Engineer: The target is addiction module toxin RelE: MQTVLLTSVFERQAKAAGLGDDEIQDVAVAIASNPLGGALMVGTGGARKLRHAGRGEGKSGGYRTIHYFGGDDVPIFLLALIDKGKRANLTQAERNDLARTLPKIADAYRQATKSGDR

The starting nanobody, numbered sequentially like the target, is: QVKLEESGGGLVQAGGSLRLSCAASGSNFVVLGMGWFRQAPGKEREFVADIEFLFGETYYADSVKGRFTIYRDNYKNTVYLQMNSLKPEDTAVYYCNAQVNFSKVRYWGQGTQVTVSS

Predicted structure:
């Protein structure tokens, strides 16, 4: 089972959207259970946007998470939470930035965890 | 190892402006976000502003919205806080904060004093 790592920005966005610690845990478990789930965000180098049902009643409380699956040898990165109605889409510049940056984040993790025989 | 260095603090009259800078230096890191907290004498450190590097999302404390603007340098790990319409209650030590390499540990700068005289 792969580890899911959260950014502090994701944690802030989740709290602002009203998610408690248990709900954040549930999101992480759902992503770890299906890392290739959600829609691939074209031009981002592999970021995926996954829709989640709202908190309690009412579908208008739904939100999306953005995560990155860079391979079996690095954790899944839970990058952001988008509360519905705040932001619709990434710009092309943002997609280009993700494509440039996400592999570097994965490589930094690989280097930090390298045991010397790979 | 990441070191954060703040600069740009000083003494300014109410209604004036200052720009704070924070540069992240070190090796083997990818910055995921940077922000500012402040602490007035005898008070708890409080959040001021944050910018997320992957999507460019910015977040502000209600007390500074519309007056402060956080932005980054596109070419280096540096964040700026433009502070306009300063009030005496903005007087505090301002600390830069960063998240790097998906670490849960927050890196903090040494702080820079901002003093707003009436």
């Amino acid at each position: 089972m792969q580890t899911v790592l959260l950014t502090s920005v994701f944690e802030r966005q989740a709290k602002a959207a009203g998610l408690g610690d248990d709900e954040i845990q549930d999101v992480a478990v759902a992503i770890a259970s299906n890392p290739l789930g959600g829609a691939l965000m074209v031009g981002t180098g592999g970021a995926r946007k996954l829709r989640h049902a709202g908190r309690g009643e009412g579908k208008s409380g739904g939100y999306r998470t953005i995560h990155y699956f860079g391979g079996d040898d690095v954790p899944i990165f839970l990058l952001a939470l988008i509360d519905k109605g705040k932001r619709a889409n990434l710009t092309q510049a943002e997609r280009n930035d993700l494509a440039r940056t996400l592999p570097k984040i994965a490589d930094a993790y690989r280097q930090a965890t390298k045991s010397g025989d790979r | 190892q990441v070191k954060l260095e703040e600069s740009g603090g000083g003494l300014v009259q109410a209604g004036g402006s200052l720009r704070l800078s924070c540069a992240a230096s070190g090796s083997n890191f990818v910055v995921l976000g940077m922000g500012w907290f402040r602490q007035a004498p005898g008070k708890e450190r409080e959040f001021v502003a944050d910018i997320e590097f992957l999507f460019g999302e910015t977040y502000y404390a209600d007390s500074v919205k519309g007056r402060f603007t956080i932005y980054r340098d596109n070419y280096k790990n540096t964040v700026y806080l433009q502070m306009n319409s300063l009030k005496p209650e903005d007087t505090a030590v301002y600390y830069c904060n960063a998240q790097v390499n998906f670490s849960k540990v927050r890196y903090w700068g040494q702080g820079t004093q901002v003093t707003v005289s009436s």

Analyst: Every structure and binding outcome here is a prediction, with no measurement behind it.

Engineer: Binder Leu32 in CDR1 rests against target Ile105. What consequence does p.Leu32Asp have for binding?

Analyst: Essentially none is predicted, so the starting design remains the template, our best so far. Asp32 has no steady partner, which suggests the leucine contact is dispensable here.

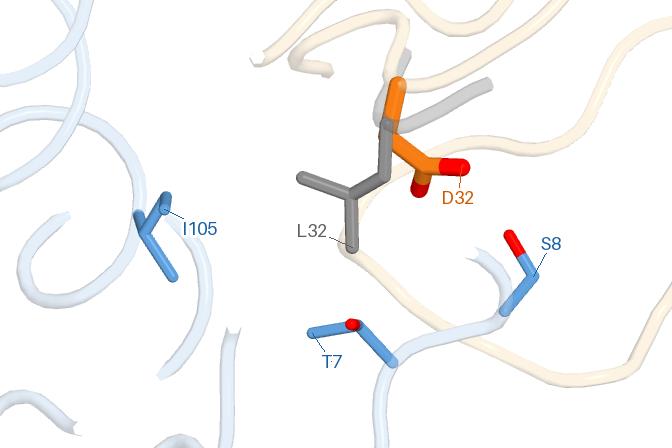
The p.Leu32Asp site, with the old side chain gray, the new one orange, and target Thr7, Ser8 and Ile105 blue. Throughout, dashed lines are the polar contacts of just the one model drawn; the text follows the consensus of the predictions, so the two can differ.

Engineer: In CDR3, Asn101 grazes target Ala108, while Val105 and Arg106 lack steady contacts. Is binding lower or higher after p.Asn101Asp, p.Val105Thr and p.Arg106Lys?

Analyst: Neither, by prediction, and the template stays. Asp101 settles against target Ala108, Thr105 remains free, and Lys106 lies near target Arg12. Added packing and like-charge repulsion may cancel.

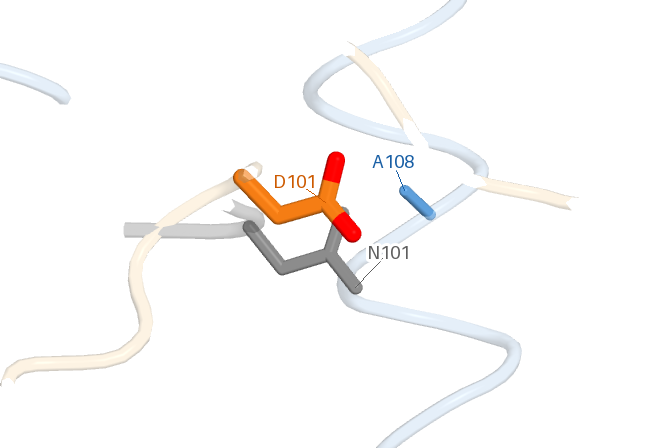
Mutation p.Asn101Asp beside target Ala108.

Engineer: CDR3's Phe102 nestles among target Leu5, Thr7, Phe77, Leu79 and Ile105. Would p.Phe102Leu be a step backward?

Analyst: The prediction is more like standing still, so the template holds. This variant has no reliable pose, however, leaving it uncertain whether leucine fills the same hydrophobic patch.

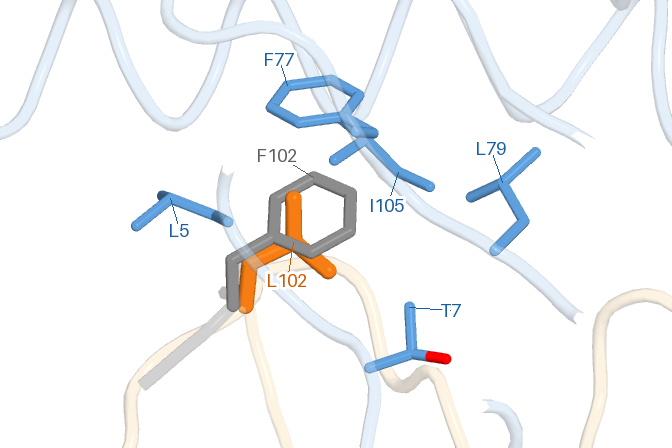
Mutation p.Phe102Leu with target Leu5, Phe77, Leu79 and Ile105.

Engineer: Binder Leu32 touches target Ile105, CDR2's Leu54 meets target Leu79, Leu98 and Thr101, and CDR3's Gln99 hydrogen-bonds to target Ser8. How do p.Leu32Glu, p.Leu54Ile and p.Gln99Glu affect the bound state?

Analyst: It is predicted to be stabilised, and this variant becomes the template. Glu32 hydrogen-bonds to the target backbone at Ser8 and Val9, Ile54 keeps target Leu98, and Glu99 still bonds to Ser8. Binder Lys104 also gains a backbone partner in target Leu6. This polar network may help, but no mutation can be credited alone.

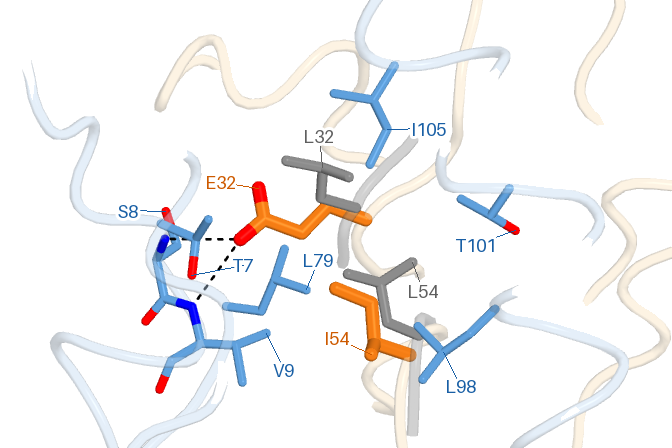
Mutations p.Leu54Ile and p.Leu32Glu with target Ser8, Val9, Leu98 and Ile105.

Engineer: In CDR2, Asp50 forms a salt bridge with target Arg12, and Phe55 lies against target Ile66, Ala80, Leu90 and Leu98. What do p.Asp50Lys and p.Phe55Tyr do to binding?

Analyst: Predicted binding becomes far weaker, and both are dropped. No dependable pose emerges. Lysine could repel Arg12, and tyrosine's hydroxyl could be costly to bury among nonpolar residues.

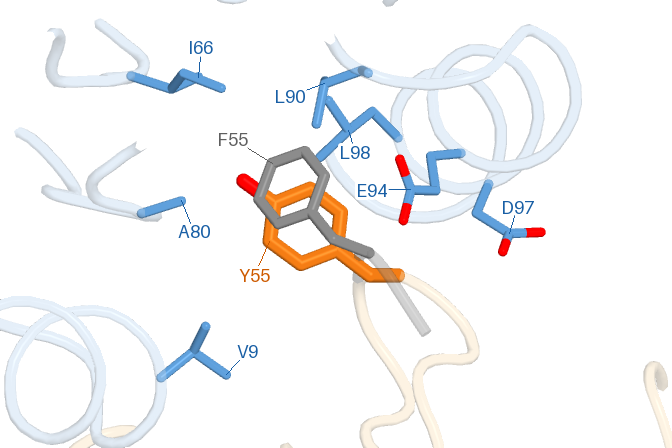
Mutation p.Phe55Tyr with target Ile66, Ala80, Leu90 and Leu98.

Engineer: Binder Glu32 bonds to the target backbone, Phe55 occupies that nonpolar patch, and CDR3's Ser103 has no steady partner. Is binding lower or higher after p.Glu32Leu, p.Phe55Leu and p.Ser103Asn?

Analyst: It is computed to be about the same, so the template stays. The pose shifts: Leu32 meets target Thr7 and Ile105, Leu55 meets target Ile66, Ala80, Ile82 and Leu90, and Asn103 stays free. New packing may offset lost contacts.

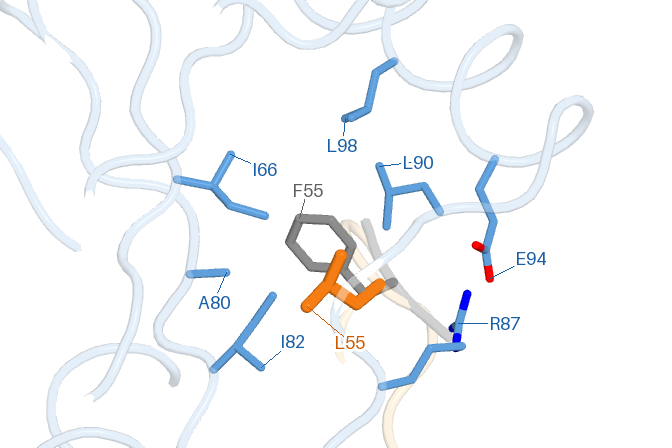
Mutation p.Phe55Leu with target Ile66, Ala80, Ile82 and Leu90.

Engineer: CDR1's Asn28 touches target Gln111, while binder Ile54 and Glu99 engage target Leu98 and Ser8 respectively. Would p.Asn28Arg, p.Ile54Leu and p.Glu99Leu be a step backward?

Analyst: Yes, predicted binding worsens, and none is kept. Leu54 recovers its earlier contacts, but Leu99's side chain cannot hydrogen-bond to Ser8, and Arg28 approaches target Arg118. The missing bond and the repulsion are both plausible causes.

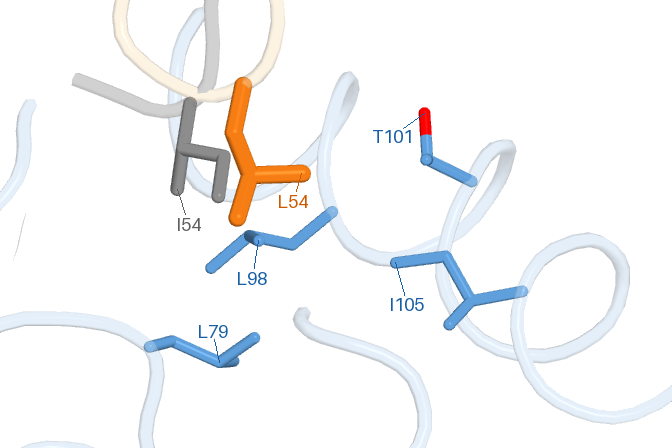
Mutation p.Ile54Leu with target Leu79, Leu98 and Thr101.

Engineer: Binder Phe55 still sits in its nonpolar patch, and CDR3's Val100 makes no lasting contact. How would you characterise the impact of p.Phe55Leu with p.Val100Ile?

Analyst: The modelled bound state is stabilised, giving a new template. Leu55 touches target Ala80 and Leu90, and its backbone hydrogen-bonds to target Arg87. Ile100 has no steady partner. A smaller residue at 55 may let the loop settle, though the earlier variant containing Leu55 shows no gain, so the accompanying mutations seem to matter.

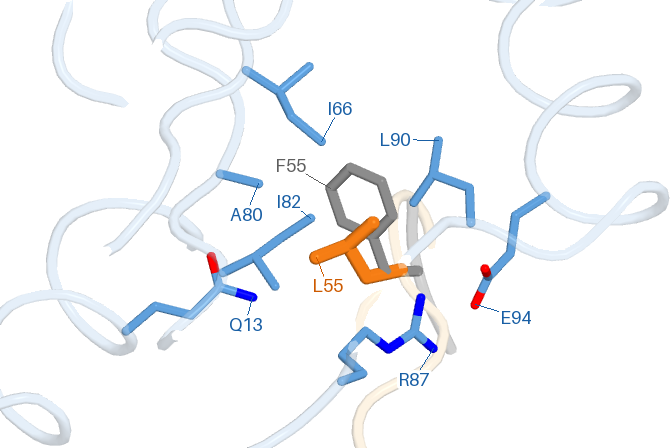
Mutation p.Phe55Leu with target Ala80, Arg87 and Leu90.

Engineer: Binder Asn28 now hydrogen-bonds to target Gln111, and Asp50 pairs with target Arg12. What consequence do p.Asn28Phe and p.Asp50Glu have?

Analyst: Binding is expected to become much weaker, so the template stands. Phe28 touches Gln111 without the hydrogen bond, while Glu50 keeps the salt bridge. Binder Tyr59 loses target Arg12, and binder Asn74 loses target Asp97. These losses may contribute, but hardly explain so large a drop.

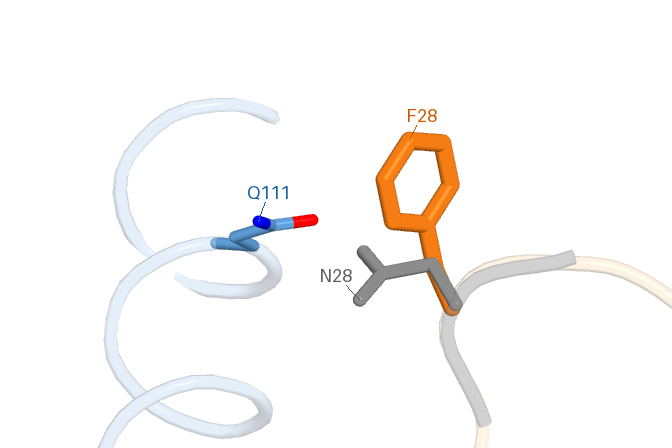
Mutation p.Asn28Phe near target Gln111, with the old binder laid onto the new pose.

Engineer: Binder Asn28 and Glu99 hydrogen-bond to target Gln111 and Ser8 respectively. Is binding lower or higher after p.Asn28Thr and p.Glu99Asn?

Analyst: Far lower in the prediction, and neither is retained. Both new residues lack steady contacts, and binder Lys104 loses its bond to target Leu6. Both replacements are shorter and probably fail to reach their partners.

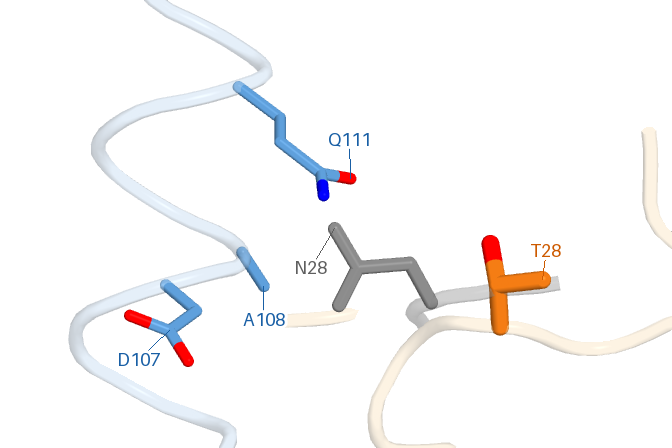
Mutation p.Asn28Thr with target Asp107, Ala108 and Gln111.

Engineer: Binder Leu55 contacts target Ala80, Leu90 and Arg87, and Glu99 holds target Ser8. Would p.Leu55Glu and p.Glu99His set the binder back?

Analyst: Yes, predicted binding worsens greatly, and the template is unchanged. Without a trustworthy pose, I can only infer that a charge suits the nonpolar patch poorly, or that histidine cannot reproduce the Ser8 bond.

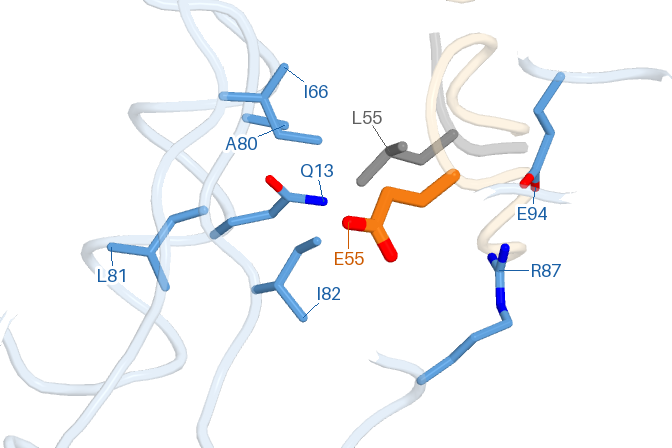
Mutation p.Leu55Glu with target Ile66, Ala80, Ile82 and Arg87.

Engineer: Binder Glu32 now only brushes target Thr7, Ser8 and Val9, while Ile54 and Glu99 keep target Leu98 and Ser8. How do p.Glu32Phe, p.Ile54Phe and p.Glu99Asp affect the bound state?

Analyst: It is computed to be destabilised, so all are discarded. Phe32 reaches target Thr7 and Ile105, Phe54 spreads over target Leu79, Leu98, Thr101 and Ile105, and Asp99 keeps the Ser8 bond. The contacts don't readily explain the loss, although binder Leu55 leaving target Ala80 could reflect crowding.

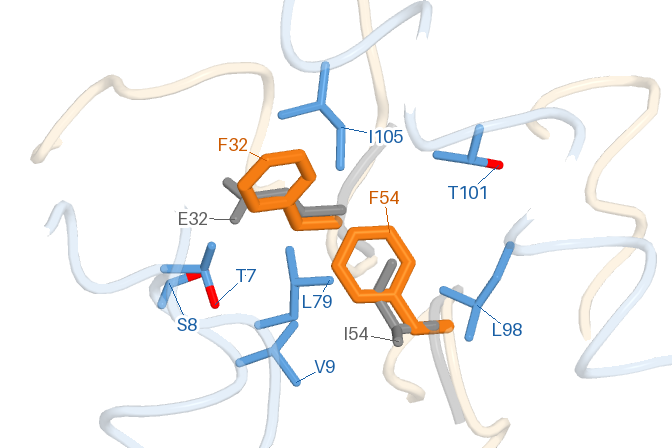
Mutations p.Ile54Phe and p.Glu32Phe with target Thr7, Leu79, Leu98 and Ile105.

Engineer: Binder Leu55 has its packing and its backbone bond to target Arg87, and Phe102 lies against target Phe77 and Ile105. What follows from p.Leu55Phe and p.Phe102Ile?

Analyst: Predicted binding becomes weaker, and the template stays. Phe55 touches target Val9, Ala80 and Leu90 but lacks the Arg87 bond. Ile102 keeps both partners and adds target Thr7. Binder framework residues Asn74 and Tyr75 lose target Asp97 and Arg100, so the cost may be spread across the interface.

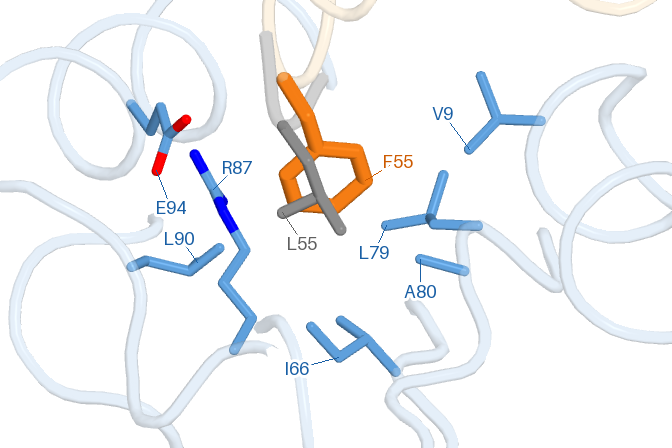
Mutation p.Leu55Phe with target Val9, Ala80, Arg87 and Leu90.

Engineer: CDR2's Glu57 forms a salt bridge with target Arg87. CDR3's Lys104 forms another with target Glu11 and bonds to the backbone of target Leu6. Is binding lower or higher after p.Glu57Ser and p.Lys104Asp?

Analyst: Much lower, as modelled, so neither carries forward. The pose is uncertain, but both salt bridges would presumably vanish, and Asp104 could repel Glu11.

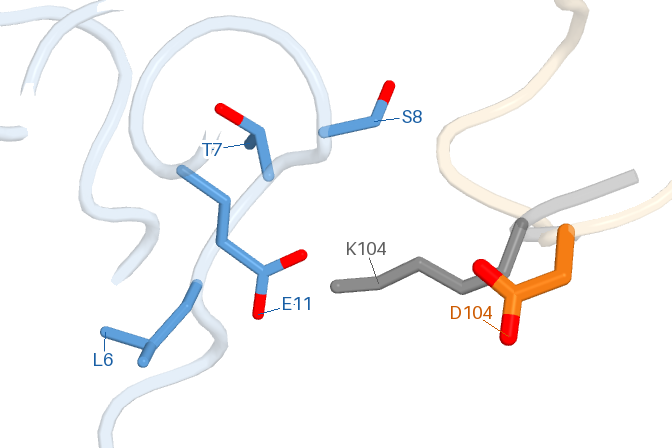
Mutation p.Lys104Asp with target Leu6, Thr7, Ser8 and Glu11.

Engineer: Binder Glu32 skims target Thr7, Ser8 and Val9, and binder Val105 has no steady contact. Would p.Glu32Leu and p.Val105Ile be a step backward?

Analyst: No, a predicted step forward, and this variant becomes the template. Leu32 only grazes target Thr7 and Val9, and binder Ile105 stays free. Elsewhere, binder Ile54 gains target Val9, Leu55 gains target Ile82, and Glu57 forms a salt bridge with target Lys86, though Asn28 loses its bond to target Gln111. The benefit appears indirect, perhaps through loop positioning.

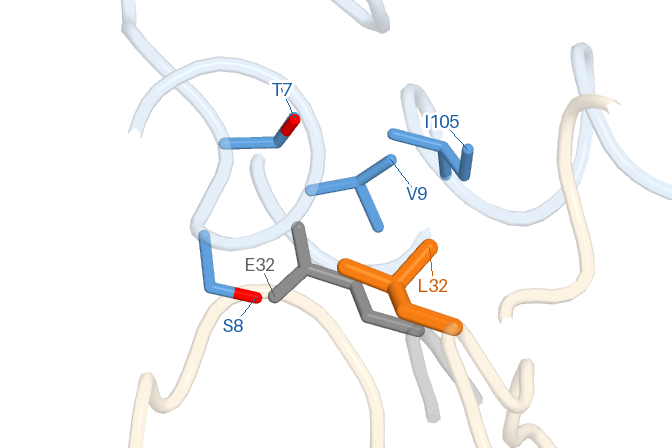
Mutation p.Glu32Leu with target Thr7, Ser8, Val9 and Ile105.

Engineer: Binder Asn101 scarcely reaches target Ala108. What is the impact of p.Asn101Met on the bound state?

Analyst: It is stabilised in the prediction, and the mutation joins the template. Met101 lies against target Phe77 and Ile105. Its flexible, nonpolar side chain probably buries enough surface to outweigh binder Lys104 losing its bonds to target Leu6 and Glu11.

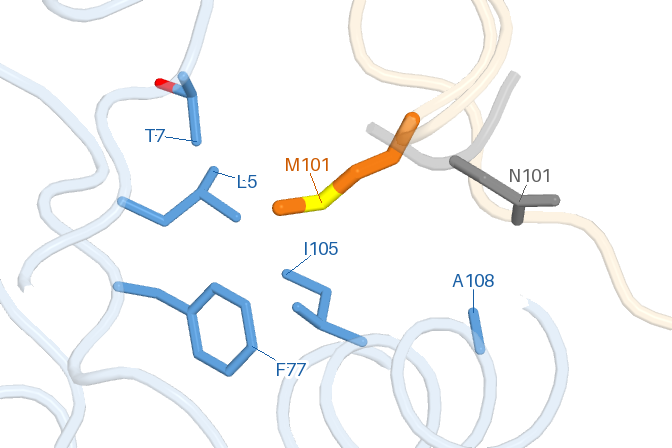
Mutation p.Asn101Met with target Phe77, Ile105 and Ala108.

Engineer: Which design is best overall?

Analyst: This last template, which is predicted to bind far better than the start. It carries p.Leu54Ile, p.Phe55Leu, p.Gln99Glu, p.Val100Ile, p.Asn101Met and p.Val105Ile, with Leu32 restored: QVKLEESGGGLVQAGGSLRLSCAASGSNFVVLGMGWFRQAPGKEREFVADIEFILGETYYADSVKGRFTIYRDNYKNTVYLQMNSLKPEDTAVYYCNAEIMFSKIRYWGQGTQVTVSS

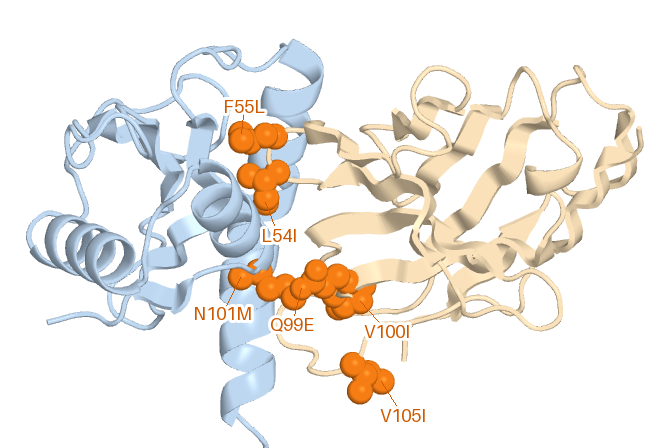
The whole final complex, with the target pale blue, the binder pale orange, and side chains that differ from the start as orange spheres.

Engineer: What does this target want from a binder?

Analyst: The predictions favor nonpolar side chains on two patches. Binder Met101 and Phe102 cover target Leu5, Phe77, Ile105, Ala108 and Tyr109, with binder Val30 alongside. Medium-sized aliphatic residues at binder positions 54 and 55 cover target Val9, Ala80 and Ile82.

Around these, they favor polar anchors: binder Glu99 to target Ser8, Asp50 to target Arg12, and the Leu55 backbone to target Arg87. Binder Glu52 and Arg72 also pair with target Gln13 and Asp97, though no variant tests them. Binder position 32 accepts either leucine or an acid.

They disfavor variants that reverse the charge at binder 50 or 104, put a charge or hydroxyl at 55, add aromatic rings at both 32 and 54, or replace Asn28 or Glu99. Each of those warnings comes from combined mutations, and only Met101 has a predicted benefit shown in isolation.